Mutating a minibinder against a YafQ family toxin

The target was a YafQ family toxin from a type II toxin-antitoxin system of Lactobacillaceae. The site spanned a strand running from Q4 to I7 and the neighboring helices, where hydrophobic side chains lay among lysines, arginine and glutamates.

Target sequence: MRYQVKISKGFWESAKKLKQKYTNEEFSDIIEEIRESIILLANDGRLPEEYQDHILRRSPYLNHHEYHLYDDDVLVIYVRNENHLYLRFVEVTDHATLNKNSN

Starting binder, 76 residues: ERWIRLEREGVEIEYEVEGLSPEDQVEQIVWFMAGPGDIDASIRVLERLLDNDEATPEQRAVASRLLARLRAARAQ

All structures and binding effects came from evaluating computer models, and none was measured. Each round added mutations to the template, the best binder up to that point.

In round 1, the Q28K+F32M variant was predicted to perform far worse than the template. Both positions lay in the binder's first helix. K28 still touched target W12, while M32 kept target F11 and W12, lost I31 and gained a backbone hydrogen bond to R35. Flexible methionine may have filled this hydrophobic patch less well than a ring, though the lysine could share the blame.

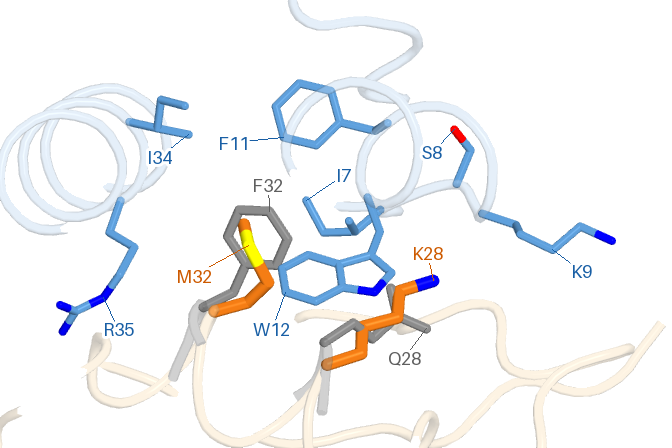
F32M and Q28K near target F11, W12 and R35, with old side chains gray, new ones orange and target residues blue. Only one of the repeated predictions is pictured each time, with dashes for its possible hydrogen bonds; the description keeps to bonds found in a majority of the models.

In round 2, the affinity of L20Q+E27F+Q28V was estimated to be close to the template's. Loop residue Q20 gave up target W12 for a hydrogen bond to E13. In the helix, F27 and V28 both met target W12, and F27 also reached I31. Gains and losses may have canceled, and the starting binder remained the template.

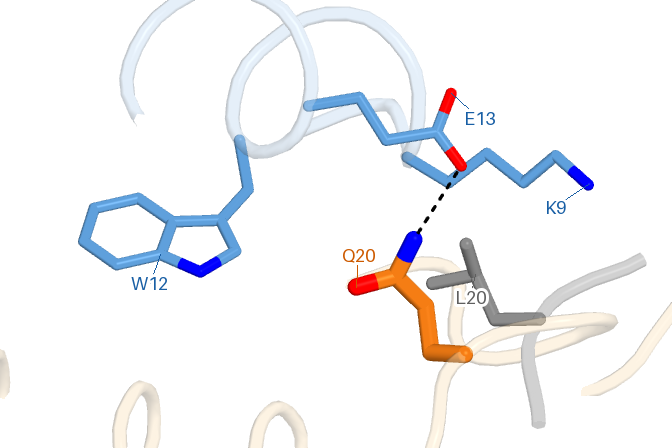
L20Q beside target K9, W12 and E13.

In round 3, the E14R+D24F variant probably bound much worse. On the binder's second strand, R14 kept the backbone hydrogen bonds to target V5 and I7 but lost the salt bridge to K6. In the helix, F24 replaced a salt bridge to target K16 with packing against W12 and K16. Removing two acids that faced lysines was a plausible cause.

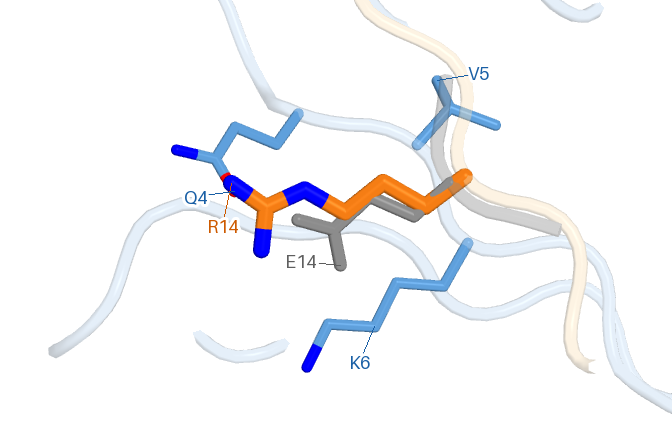
E14R opposite target Q4, V5 and K6.

In round 4, predicted binding under R8L+E12T+M33N was improved. On the first strand, R8 had sat near the like charge of target R35, whereas L8 rested against hydrophobic I39. Second-strand T12 lost a hydrogen bond to target Q4 but stayed paired with V5. Helix position 33, previously without a steady contact, gained a backbone hydrogen bond to target R35. Relief of repulsion may have helped, although no mutation was isolated. This variant became the template.

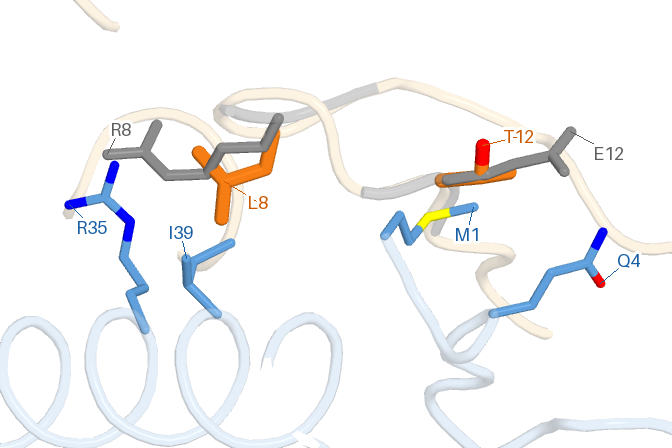
E12T and R8L with target M1, Q4, R35 and I39.

In round 5, the computed verdict on E14L+L20A+E27T was reduced binding. L14 touched target K6 but could not form a salt bridge. The shorter A20 lost target K9 and W12, and T27 also lost W12. Both charge pairing and coverage of the tryptophan may have suffered.

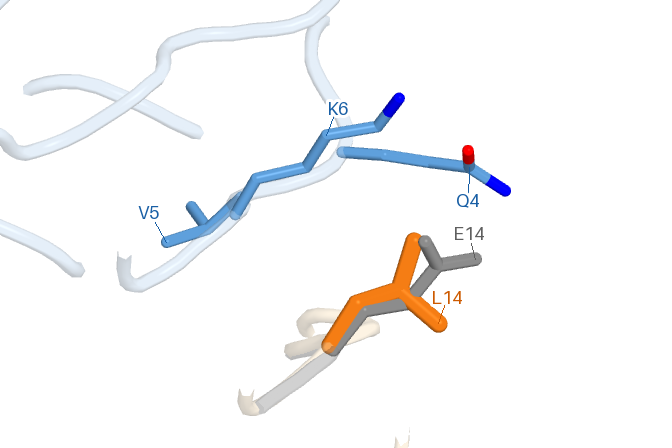
E14L opposite target Q4, V5 and K6.

In round 6, E9R+F32V was predicted to perform worse than the template. In the loop between the binder's first two strands, E9 had only grazed target I39, while R9 formed a salt bridge with E36. V32 kept a backbone hydrogen bond to target R35 but lost the ring's contacts with I7, F11 and I31. That loss may have outweighed the new charge pair.

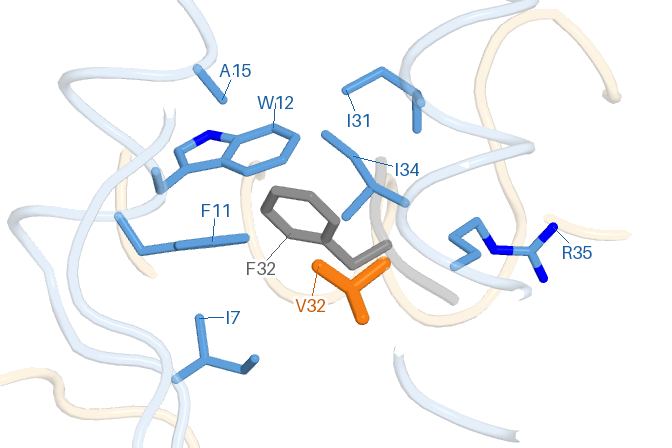
F32V among target I7, F11, I31 and R35.

In round 7, the affinity of E9R+Y15M was estimated to be lower than the template's. R9 again paired with target E36, and second-strand M15 touched I7 as the tyrosine had. Elsewhere, binder I13 lost target I7 and binder F32 lost I31, suggesting that the tyrosine had supported its neighbors' packing.

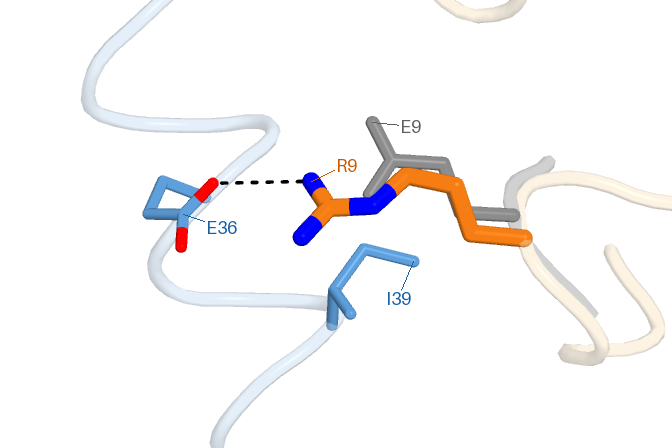
E9R near target E36 and I39.

In round 8, the E27Q+F32V variant probably bound far worse. Q27 preserved the contact with target W12, but V32 again lost I7, F11 and I31. Binder D24 and W31 also lost contacts. A second decline with valine suggested that it was too small for the patch.

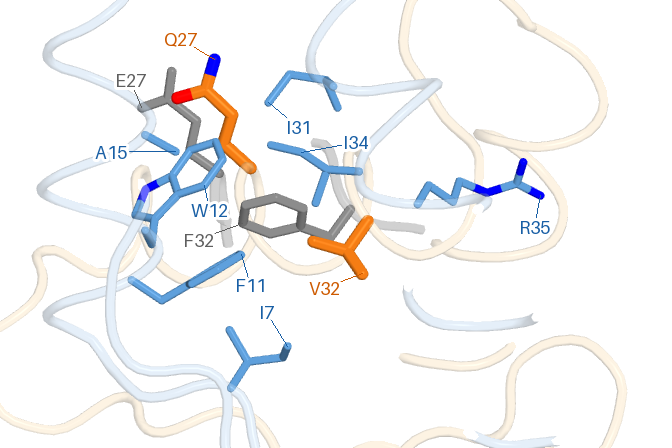
F32V, from the E27Q+F32V variant, facing target I7, F11 and I31.

In round 9, modelled binding under E14D+G19E was improved. D14 retained the strand pairing and the salt bridge to target K6, and also packed against that lysine. Loop residue G19 had scarcely reached target K9, whereas E19 formed a salt bridge with it. Acids appeared to suit these two lysines, and both mutations entered the template.

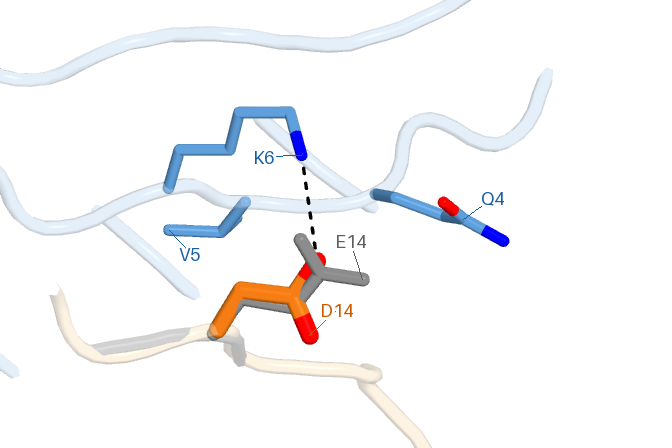
E14D opposite target Q4, V5 and K6.

In round 10, the computed verdict on L8P+A34V was sharply reduced binding. P8 lost most of leucine's contact with target I39, and helix residue V34 merely brushed target E32 and R35. Proline lacks a backbone amide hydrogen and may have distorted the strand, consistent with binder V11 losing target V5.

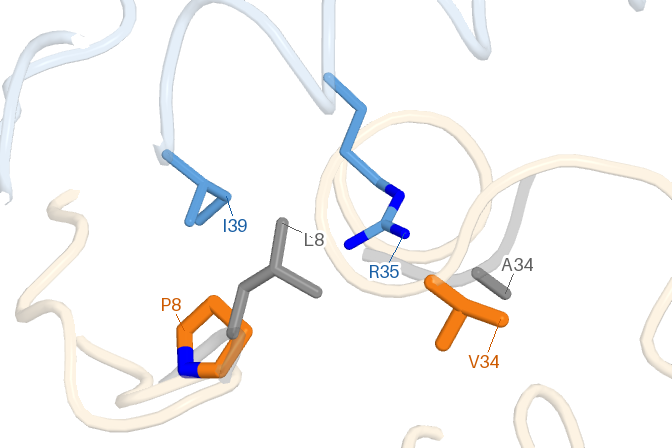
L8P and A34V near target R35 and I39.

In round 11, E9T+F32W was predicted to perform far worse than the template. T9 largely withdrew from target I39, which E9 contacted in this template. W32 kept the phenylalanine's contacts and added target W12 and A15, while binder D24 lost W12 and binder W31 lost A15. The larger ring may have crowded its neighbors, but the contacts alone did not explain so large a drop.

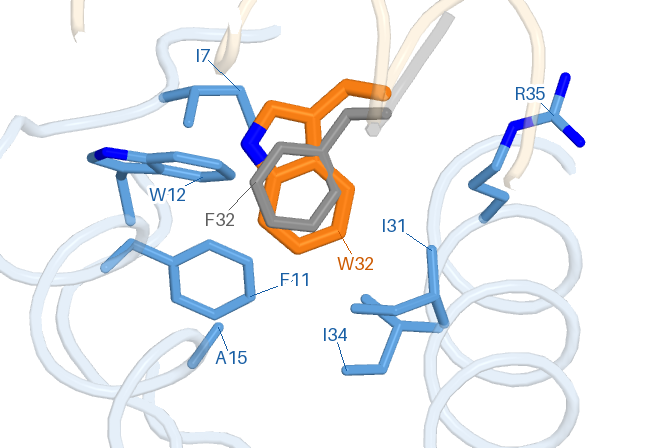
F32W among target I7, F11, W12, A15, I31 and I34.

In round 12, the affinity of T12I+W31K was estimated to be much lower than the template's. I12 kept its strand pairing and added target M1 and Q4. In the helix, W31 had spanned target W12, A15, K16, K19 and F27, but K31 reached only W12. Replacing a broad ring with a positive charge near two lysines was the likelier cause.

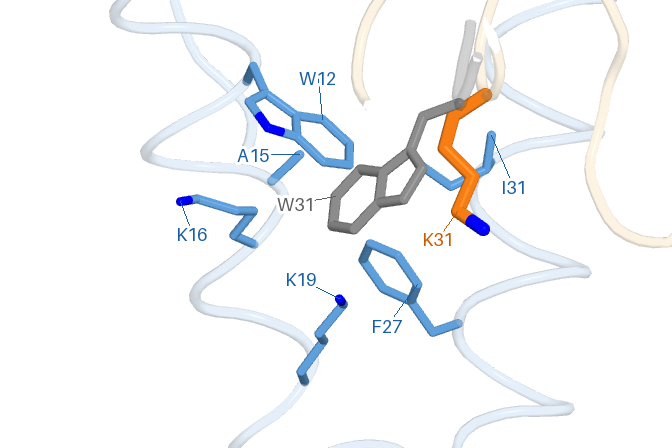
W31K near target W12, A15, K16, K19 and F27.

In round 13, the I13L+Y15L+E16R variant probably bound far worse. These second-strand positions had contacted target V5, I7, S8 and K9, with E16 also hydrogen bonding to the target backbone. The variant could not be placed reliably on the target, so its new contacts and the cause of the decline remained uncertain.

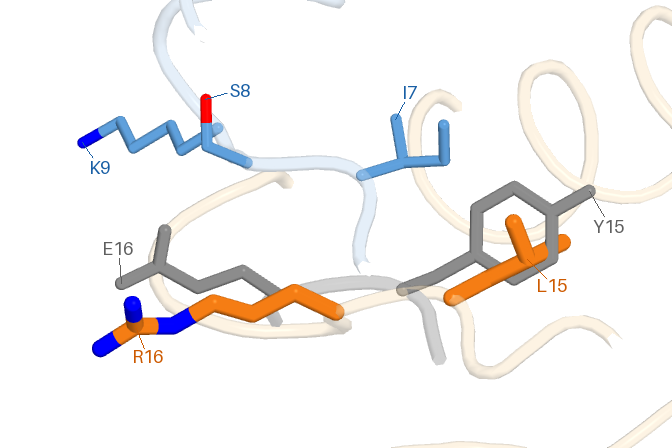
E16R and Y15L with target I7, S8 and K9.

In round 14, predicted binding under E9R+E27Q was improved. R9 formed a salt bridge with target E36 while retaining I39, and Q27 stayed against W12. Binder A34 gained a backbone hydrogen bond to target R35. Both mutations had appeared in poorer variants, which suggested that F32V and Y15M had caused those declines, though the template had since changed. The pair was carried forward.

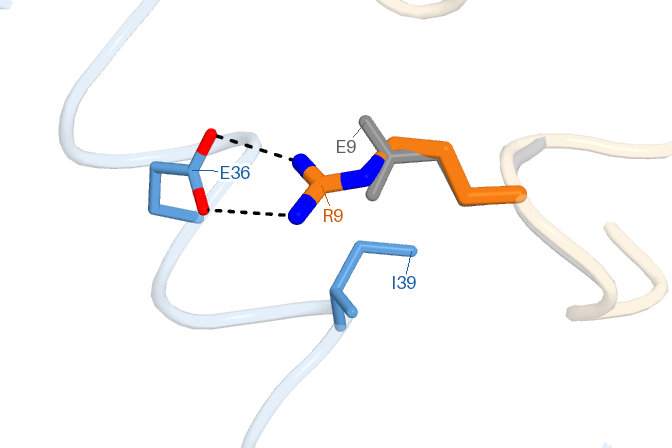
E9R beside target E36 and I39.

In round 15, the computed verdict on V11L+F32L was reduced binding. On the second strand, L11 kept target I39 and A42 but traded M1 and V5 for R2. L32 kept target I7 and F11 but traded I31 for W12. Both sites stayed hydrophobic, so shape probably mattered too.

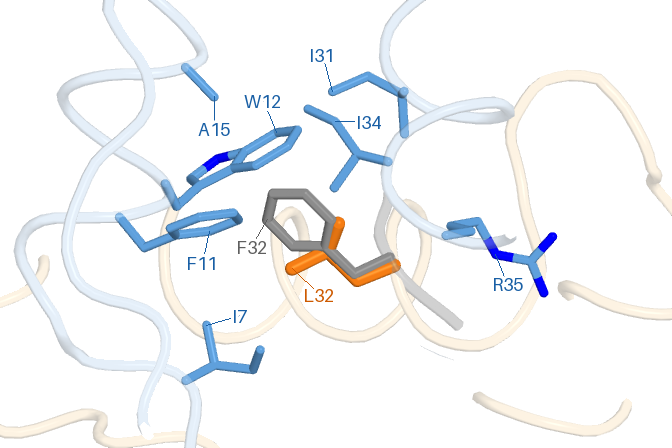
F32L among target I7, F11, W12 and I31.

In round 16, E19K+Q28G+N33F was predicted to perform far worse than the template. K19 put a like charge against target K9 in place of a salt bridge. G28 nearly lost target W12 and may have loosened the helix, while F33 lost the backbone hydrogen bond to R35. Any of these could have contributed.

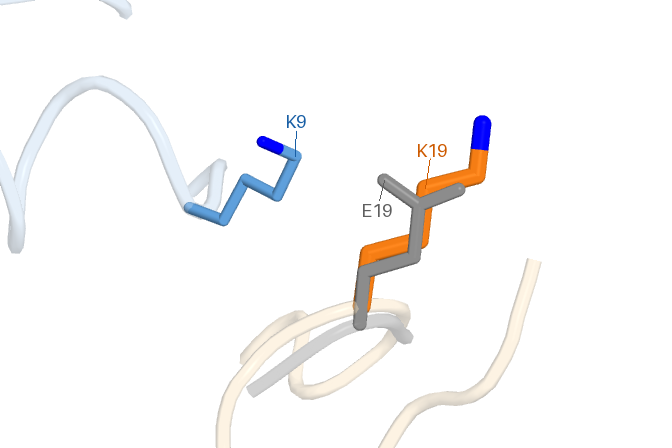
E19K beside target K9.

The best design was the round 14 variant, R8L+E9R+E12T+E14D+G19E+E27Q+M33N. It was predicted to bind far better than the starting binder, with a confidently modelled interface.

Final binder: ERWIRLELRGVTIDYEVEELSPEDQVQQIVWFNAGPGDIDASIRVLERLLDNDEATPEQRAVASRLLARLRAARAQ

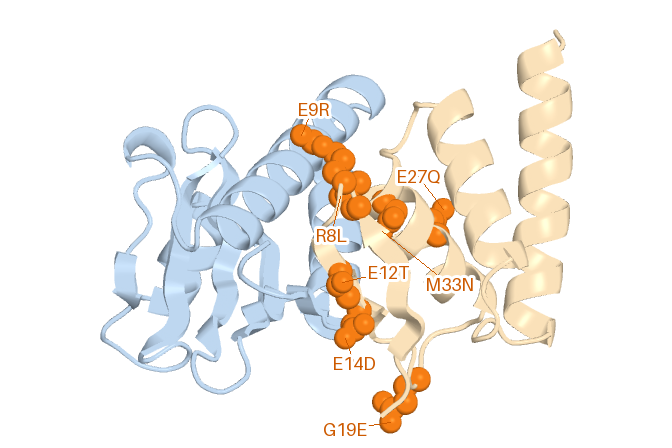
The final complex, with the target pale blue, the binder pale orange and side chains that differ from the start as orange spheres.

The predictions favored a binder whose strand, through positions 12, 14 and 16, paired with target V5 and I7, supported by V11, I13 and Y15. In the binder's helix, they favored W31 across target W12, A15, K16, K19 and F27, and F32 against target I7, F11 and I31, with positions 20, 24, 27 and 28 surrounding target W12. They also favored acids at binder positions 14, 19 and 24, facing target K6, K9 and K16, along with arginine at 9 for target E36, leucine at 8 for target I39, and backbone hydrogen bonds from positions 32 to 34 to target R35.

Although mutations were always tested in groups, the predictions argued against replacing either aromatic residue at 31 and 32, even with a larger ring at 32. They also argued against placing positive charges opposite the target's lysines, stripping side chains from around its W12, or putting proline in the binder's first strand.